Biochemist: The target is a bacterial thymidine kinase, the enzyme that phosphorylates thymidine, and the binder is a nanobody, numbered sequentially along its chain.

Target: MSKLYFRYGAMNCGKTTALLQVAHNYEERGQNVLIMKPALDKKGNDEIVSRLGISRKVDILLDETMHPIFMIQEILDKNIHCILVDEAQFLKREQVDELYTITKLFDIPVISYGLRTSSEMELFEGSERLLAIADRLEELVTICRCGHRATINVRLDRNGNIVFGGQEQVAIDGIDANYESYCGKCHIEQVRGMTKEKILDYVKKK

Starting nanobody: QVQLVESGGGLVQVGGSLRLSCVVSGSIFSISPVGWYRQAPGKRREMVADITILDATDYAGSVKGRFTISRDNAKKTSYLQMNNVKPEDTGVYYCRLKAPRDYWGQGTQVTVSS

Backbone model:
Amino acid sequence: MSKLYFRYGAMNCGKTTALLQVAHNYEERGQNVLIMKPALDKKGNDEIVSRLGISRKVDILLDETMHPIFMIQEILDKNIHCILVDEAQFLKREQVDELYTITKLFDIPVISYGLRTSSEMELFEGSERLLAIADRLEELVTICRCGHRATINVRLDRNGNIVFGGQEQVAIDGIDANYESYCGKCHIEQVRGMTKEKILDYVKKK
Amino acid sequence: QVQLVESGGGLVQVGGSLRLSCVVSGSIFSISPVGWYRQAPGKRREMVADITILDATDYAGSVKGRFTISRDNAKKTSYLQMNNVKPEDTGVYYCRLKAPRDYWGQGTQVTVSS
């Protein structure tokens, strides 16, 4: 019946805009939404801001000690028709499982938005679990500089040089952090410096 | 009201096996994630294994492949199966319910003898 959705895309995307559009659509019908965002620290920003500058306060800033299933009475009391989760890649595995359980037992859809992979091409904890159990997986398309679909975020320093490694918290909290989205081919060739010719030269060596 | 009682600790030879149990009094067991933690003398308490309410598991790197966490909602019991134990596994093992807030057991001693 009600479903857990994971809508993912690369950085510099319209994920927050899409979340706010869904919230608007529910509210135009007189239906209430609950907006959650994981907190990376205890002082986490409790607002989400679209590219158009429209801001909205989240209803729950979810730290790792909080458990959505134990918030169910508050959710029911507020007559919530949909739960929206921004930055879902930062959910704990336990929290994803509780949100899934809410969709099945209480018939409240949960729509989560976030990144799939880090700039190091590793899964985030929340994204890993969402990819495993969400009822619907939907990709929000972003375009590489080459015109093809971009799926990989690459972190850049102030001079435009590629930064390898580091914590992805900078991607959320960093005002000066720069990211560019690459397709797989451009990432391999331009970011990792790997070419077909280099590989063929190596494997033909005797 | 919520009480956690670990059992099954004791002496075990290097390479041996031991199963720890954590019996929980309280209906919240089935809707709370469970963790097993350990503390060696002079060291900080560390996570060993976690299990979600949907039975997804996670392990510390030092025990992965050797330890298995499980739960039985009907018995309100979590188990930690410890196989191929090493001297480094010596310590006091605690079970933890994580929701709605932290509940901890008093621990059970595991000692690995060479």
């Amino acid at each position: 019946m009600s479903k857990l959705y994971f809508r993912y895309g690369a950085m510099n995307c319209g994920k927050t805009t899409a979340l706010l559009q869904v919230a608007h659509n529910y509210e135009e019908r007189g239906q209430n939404v609950l907006i959650m965002k994981p907190a990376l620290d205890k002082k986490g920003n409790d607002e989400i801001v679209s590219r158009l500058g429209i801001s909205r306060k989240v209803d729950i800033l979810l730290d790792e000690t909080m458990h959505p299933i134990f918030m169910i009475q508050e959710i029911l009391d507020k007559n919530i028709h949909c739960i929206l989760v921004d930055e879902a890649q930062f959910l704990k595995r336990e929290q994803v499982d509780e949100l899934y359980t809410i969709t099945k037992l209480f018939d409240i859809p949960v729509i989560s938005y976030g990144l799939r992979t880090s700039s190091e091409m590793e899964l985030f904890e929340g994204s890993e679990r969402l990819l495993a159990i969400a009822d619907r997986l939907e990709e929000l398309v972003t375009i590489c500089r080459c015109g093809h679909r971009a799926t990989i975020n690459v972190r850049l320093d102030r001079n435009g040089n590629i930064v390898f490694g580091g914590q992805e918290q900078v991607a959320i909290d960093g005002i000066d952090a720069n990211y560019e989205s690459y397709c797989g081919k451009c990432h391999i060739e331009q970011v990792r410096g790997m070419t077909k010719e280099k590989i063929l030269d190596y494997v033909k060596k005797k | 009201q919520v009480q956690l009682v670990e059992s099954g600790g004791g002496l075990v030879q290097v390479g041996g096996s031991l199963r720890l149990s954590c019996v929980v009094s309280g209906s919240i067991f089935s809707i709370s994630p469970v963790g097993w933690y350990r503390q060696a003398p002079g060291k900080r308490r560390e996570m060993v294994a976690d299990i979600t309410i949907l039975d997804a598991t996670d392990y510390a790197g030092s025990v992965k492949g050797r330890f298995t966490i499980s739960r039985d909602n009907a018995k309100k019991t979590s188990y930690l199966q410890m196989n191929n134990v090493k001297p480094e596994d010596t310590g006091v093992y605690y079970c933890r319910l994580k929701a709605p807030r932290d509940y901890w057991g008093q621990g059970t001693q595991v000692t690995v003898s060479s």

What does the site look like?

Structural biologist: It is mostly helical, with charged R93, E94, D97 and E98 alongside F70, Y100, T101 and a loop residue, H67. Every structure and effect here is a model's prediction, untested by experiment.

Biochemist: What does the first step, L54→M in the nanobody's CDR2, do?

Structural biologist: It underperforms badly in silico. Methionine lies against the target's D97 and Y100 just as leucine does, so the contacts don't explain the drop.

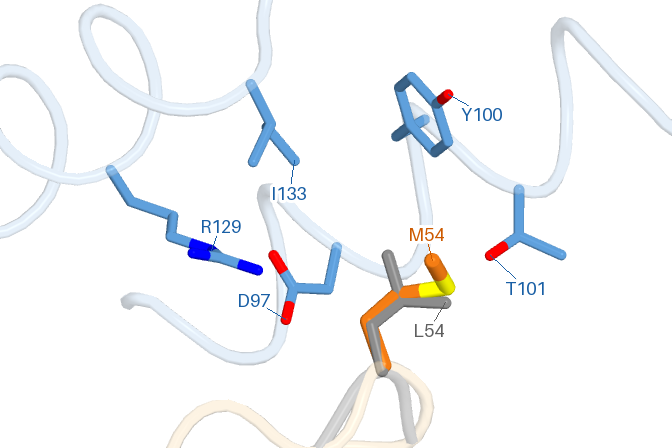
L54→M, with the old side chain gray, the new one orange, and target residues including D97 and Y100 blue. Dashes in these pictures mark polar contacts in a single prediction; the description keeps to bonds found in a majority of the models.

Biochemist: And I31→T/P33→A/L54→I?

Structural biologist: The modelled interaction gets much weaker, with no reliable placement of the nanobody. In CDR1, I31 had met the target's F70, and P33 its H67 and E94. Both lose nonpolar surface, but no single substitution can be blamed.

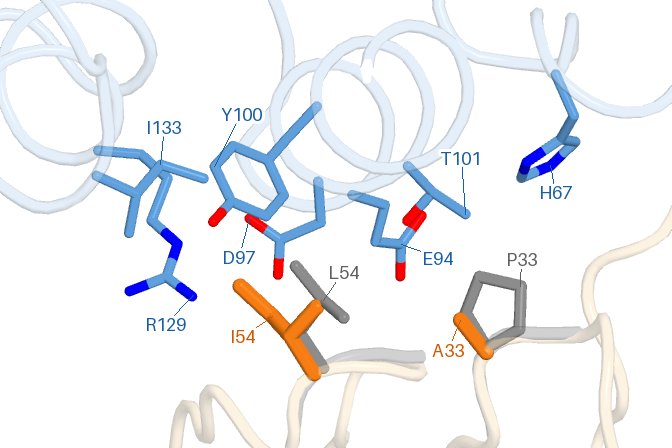
L54→I and P33→A, overlaid on the earlier pose, near target H67, E94, D97 and Y100.

Biochemist: What about A56→S in CDR2?

Structural biologist: It outperforms the starting design in silico and becomes the incumbent. Alanine merely rests against the target's R93, whereas serine hydrogen-bonds to it, with the backbone taking part. The nanobody's D50 also gains a salt bridge to R93. A small hydroxyl seems well suited to this arginine.

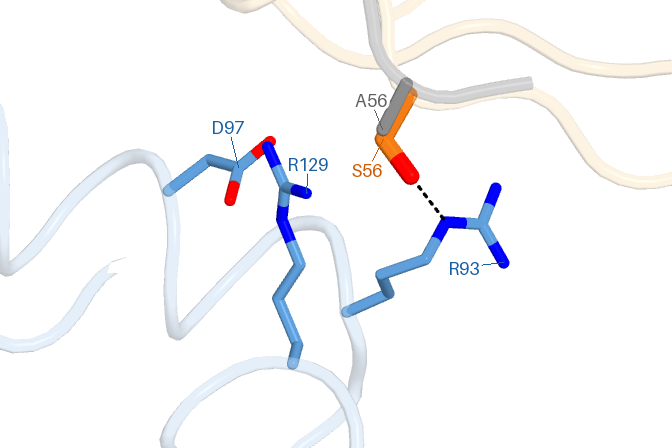
A56→S beside target R93, D97 and R129.

Biochemist: How does P33→L/D58→T/A99→K fare?

Structural biologist: It underperforms severely in silico, and no dependable pose emerges. Threonine cannot keep D58's salt bridge to target R93, while CDR3's A99, which sat against target H67 and F70, becomes long and charged. Either could matter, as could the leucine.

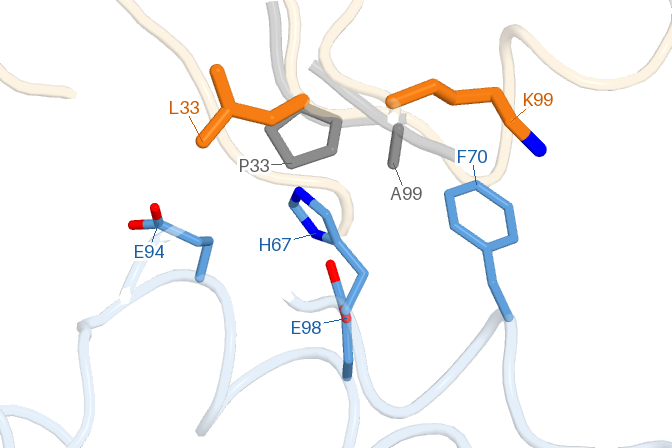
P33→L and A99→K near target H67, F70, E94 and E98.

Biochemist: Next is P33→G/T52→G.

Structural biologist: The modelled interaction weakens. In CDR2, T52 had nestled among the target's R93, E94 and D97, hydrogen-bonding to D97. Neither glycine holds a lasting contact, and the nanobody's K98 stops packing against E94. Lost side chains and looser loops plausibly both contribute.

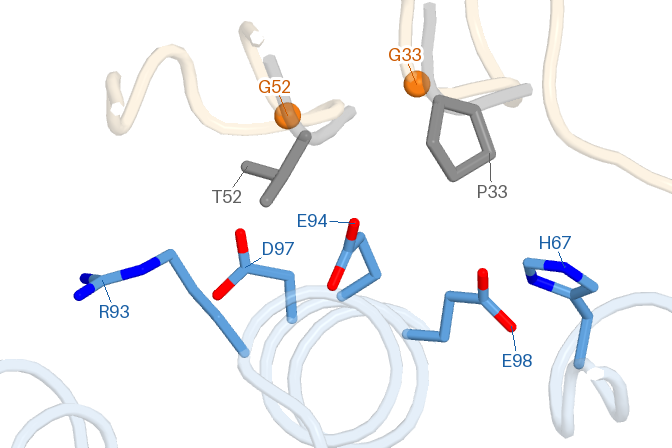
T52→G and P33→G with target H67, R93, E94 and D97.

Biochemist: What happens with S56→Y/D58→Q?

Structural biologist: It underperforms the incumbent by a wide margin in silico, and its placement is uncertain. The substitutions remove a small hydroxyl and a negative charge that both engaged target R93, a possible cause.

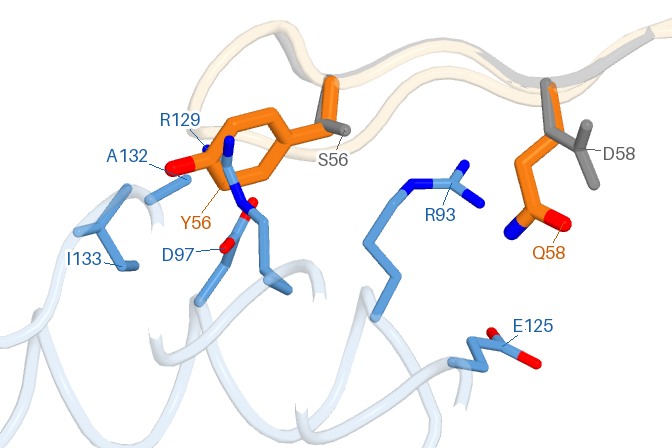
S56→Y and D58→Q, overlaid on the earlier pose, near target R93, D97 and R129.

Biochemist: And T52→N alone?

Structural biologist: The modelled interaction becomes far weaker, with no trustworthy pose. Asparagine can donate hydrogen bonds too, so I infer that threonine's compact, branched shape matters between target R93, E94 and D97.

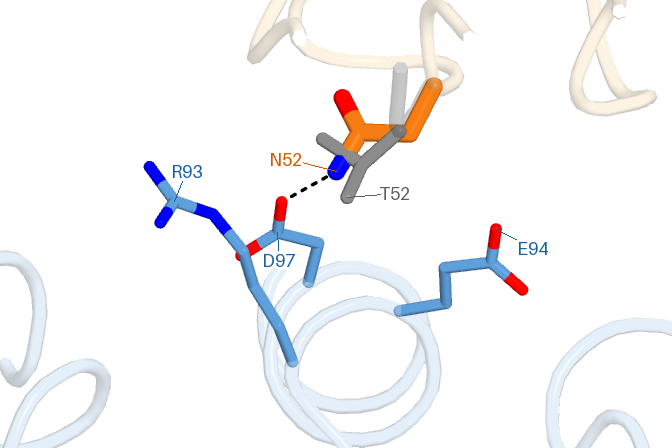
T52→N among target R93, E94 and D97.

Biochemist: What comes of I31→Y/L54→V/P100→V?

Structural biologist: It heavily underperforms in silico, without a credible docking position. The nanobody's I31 and CDR3 residue P100 both touched target F70, and L54 reached target D97 and Y100. With both patches altered, the cause is unresolved.

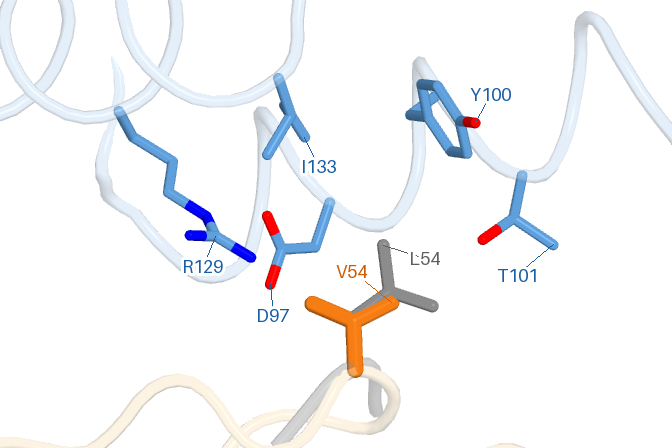
L54→V, overlaid on the earlier pose, near target D97, Y100 and T101.

Biochemist: How about I31→L/T52→Y?

Structural biologist: The modelled interaction is much weaker. Leucine keeps target F70 and adds I69, but tyrosine retains only R93, losing E94 and the hydrogen bond to D97. The nanobody's P33 contacts and D50 salt bridge also go. The bulky ring may push the surfaces apart, though it isn't tested alone.

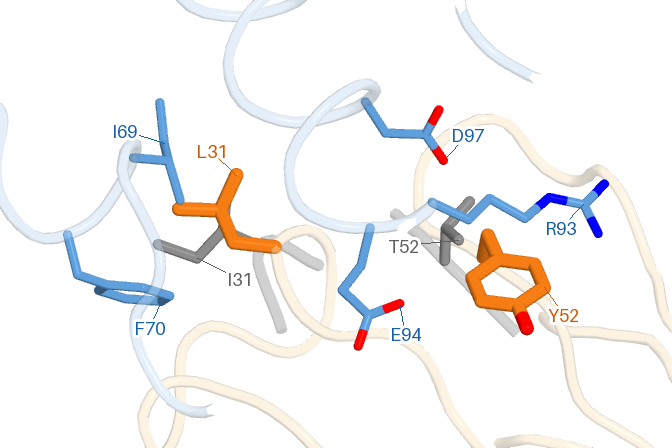
T52→Y and I31→L with target I69, F70, R93, E94 and D97.

Biochemist: Then T52→S/K98→G?

Structural biologist: It underperforms sharply in silico, leaving the pose undetermined. Serine keeps threonine's hydroxyl but lacks its methyl, and glycine removes the CDR3 lysine's salt bridge to target E94. Either loss might be responsible.

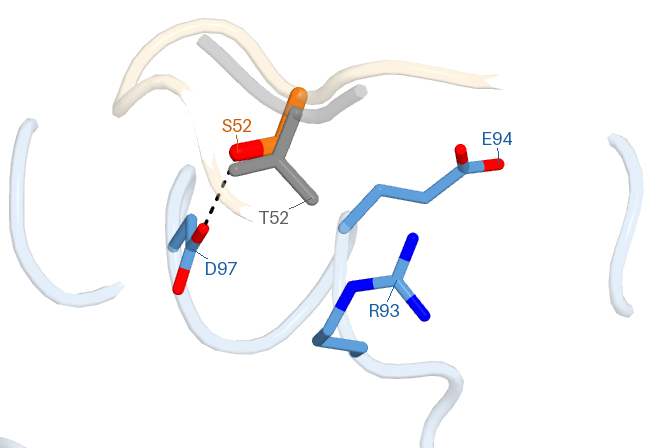
T52→S beside target R93, E94 and D97.

Biochemist: What does A99→G do?

Structural biologist: The modelled interaction is essentially unchanged, so the incumbent stays. Glycine only grazes target H67 and F70. The nanobody's K98 trades its backbone hydrogen bond to H67 for packing, and its I53 gains contact with target T101. Alanine's methyl looks dispensable.

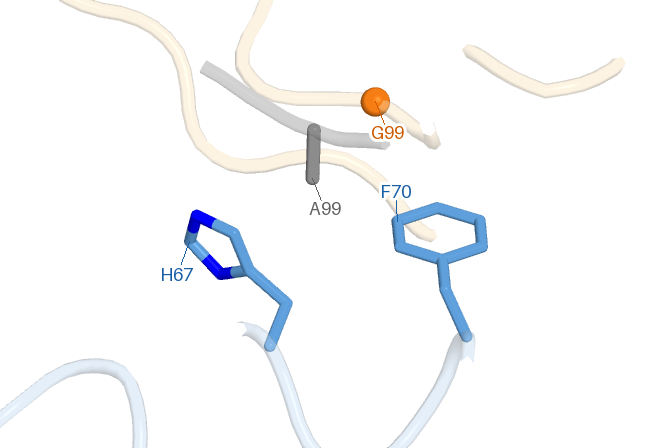
A99→G near target H67 and F70.

Biochemist: And A99→W?

Structural biologist: That greatly underperforms in silico and yields no convincing pose. Since alanine and glycine both fit, there is probably too little room for an indole beside target H67 and F70.

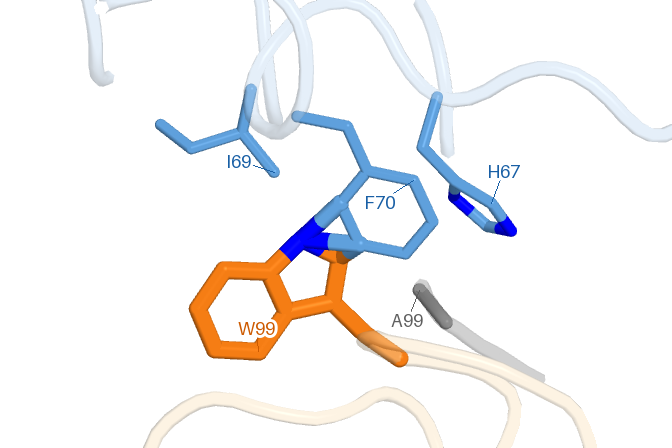
A99→W near target H67, I69 and F70.

Biochemist: Where does T52→E/S56→R/K98→S land?

Structural biologist: The modelled interaction weakens drastically, and the nanobody has no settled position. In the incumbent's pose, glutamate would face the target's acidic E94 and D97, arginine would face R93, and K98's salt bridge would vanish. Repulsion is plausible but unproven.

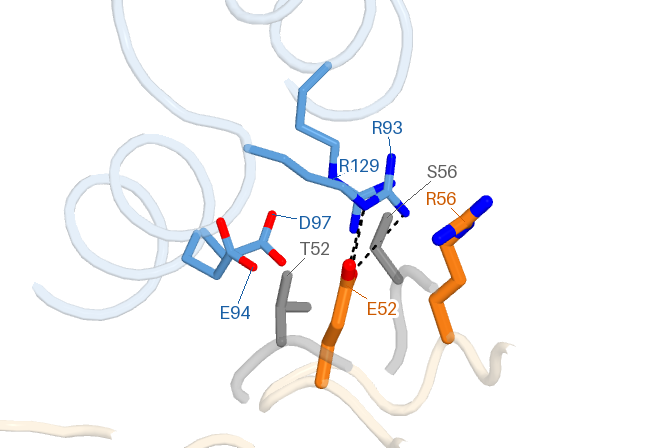
T52→E and S56→R with target R93, E94, D97 and R129.

Biochemist: What about I31→Y/P33→N/T57→K?

Structural biologist: The modelled interaction gets stronger, and this becomes the incumbent. Tyrosine keeps the contact with target F70. Asparagine gives up H67, stays against E94 and adds a hydrogen bond to target E98. Position 57 in CDR2 hardly reaches R93 before or after.

The nanobody's I53 gains target T101, while A99's packing and K98's backbone bond to H67 are lost. An amide suits this acidic patch, but the credit belongs to the set.

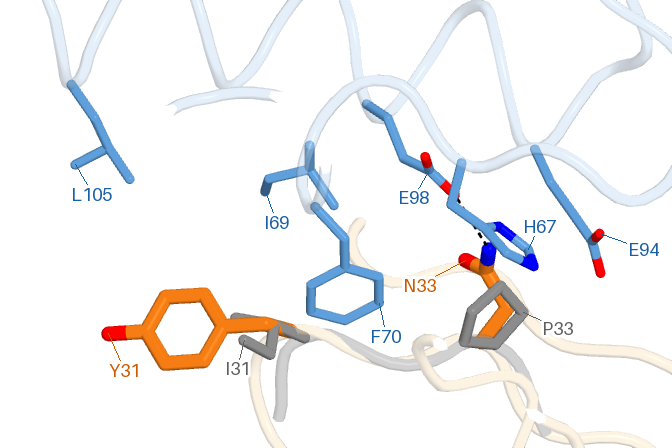
P33→N and I31→Y with target H67, F70, E94 and E98.

Biochemist: How does L54→F/D58→T/P100→G compare?

Structural biologist: It underperforms markedly in silico, with no reliable pose. D58 now only skims target R93, so I would sooner suspect the larger ring near target D97 and Y100, or losing the proline against F70.

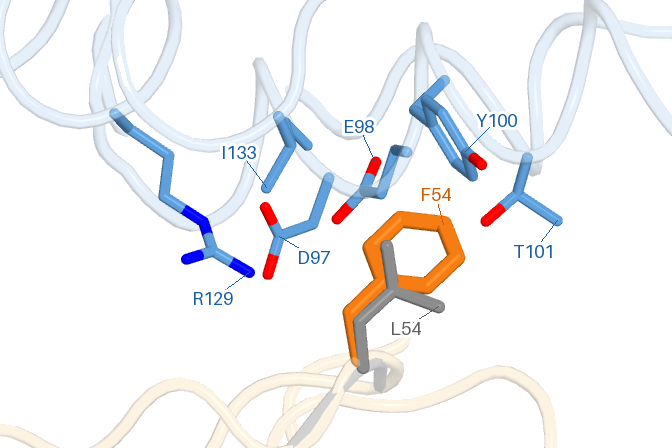
L54→F, overlaid on the earlier pose, near target D97, Y100 and T101.

Biochemist: And Y31→E/L54→I?

Structural biologist: The modelled interaction gets far weaker, and the docking is uncertain. Glutamate offers a charge to the target's nonpolar F70, while isoleucine changes the branching against D97 and Y100. Their effects cannot be separated.

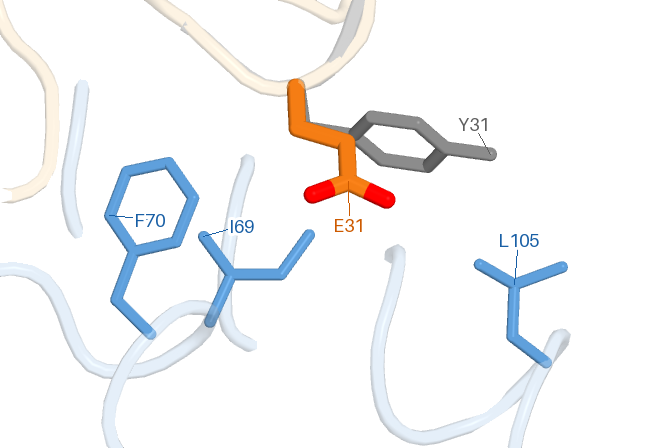
Y31→E, overlaid on the earlier pose, near target I69, F70 and L105.

Biochemist: What follows from D58→K/A99→G?

Structural biologist: It outperforms the incumbent in silico and replaces it. Lysine lies against target R93, which aspartate scarcely reached, and position 99 stays marginal. Perhaps lysine's long aliphatic stem compensates for bringing like charges together. A99→G was neutral earlier, which points toward the lysine, though that was in a different background.

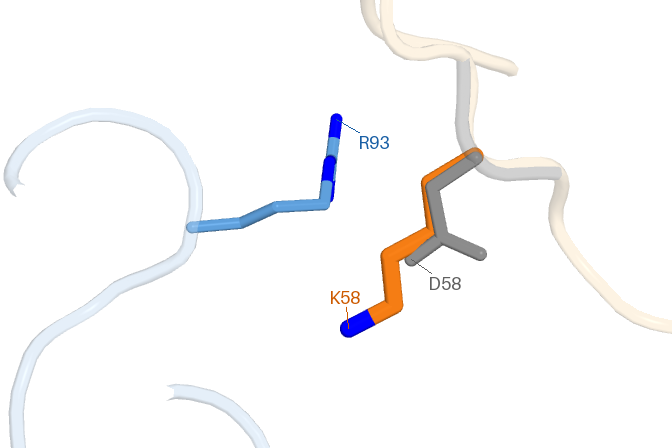
D58→K beside target R93.

Biochemist: And D50→Y in CDR2?

Structural biologist: It underperforms by a large margin in silico. Tyrosine packs against target R93 and E94 and removes the like-charge pairing with E94, but forfeits the salt bridge to R93. The nanobody's S56 loses its backbone hydrogen bond to that arginine, and K58 its packing. Aspartate probably positions R93 for both.

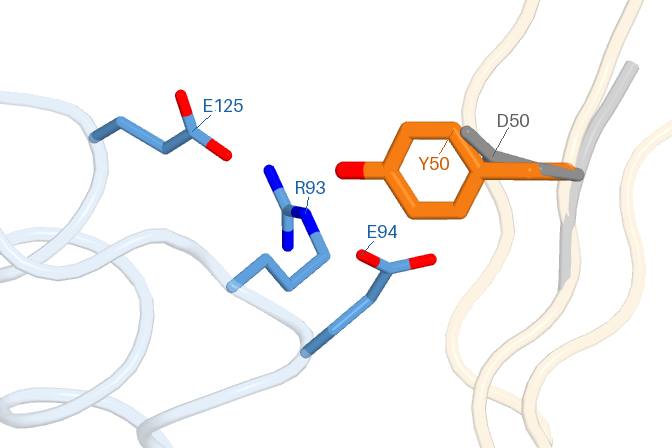
D50→Y with target R93, E94 and E125.

Biochemist: Which design comes out best overall?

Structural biologist: The one carrying I31→Y/P33→N/A56→S/T57→K/D58→K/A99→G. It far outperforms the starting nanobody in silico, with a confidently predicted interface.

Final nanobody: QVQLVESGGGLVQVGGSLRLSCVVSGSIFSYSNVGWYRQAPGKRREMVADITILDSKKYAGSVKGRFTISRDNAKKTSYLQMNNVKPEDTGVYYCRLKGPRDYWGQGTQVTVSS

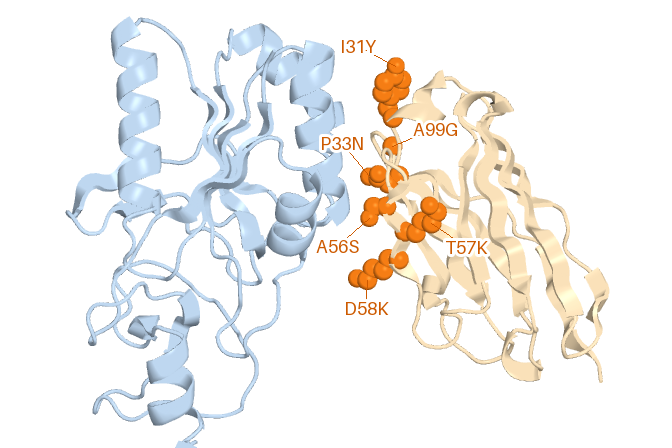
The final complex, with the target pale blue, the nanobody pale orange and side chains differing from the start as orange spheres.

Biochemist: So what does this target want from a binder?

Structural biologist: The predictions favor a CDR2 fitted closely around the target's R93 and D97. That means an acid at binder position 50 and a small hydroxyl at 56 for R93, with lysine accommodated at 58. Threonine at 52 hydrogen-bonds to D97, I53 covers target D97, E98 and T101, and L54 meets target Y100. Every variant changing 52 or 54 underperforms in silico, although most carry other substitutions.

Elsewhere, the favored design pairs the nanobody's K98 with target E94 and its N33 with target E98, and surrounds F70 with nonpolar or aromatic side chains from the nanobody's I28, Y31 and P100. The predictions argue against bulk at binder positions 50 and 99, against even modest replacements of T52 or L54, and, more tentatively, against a charge facing F70.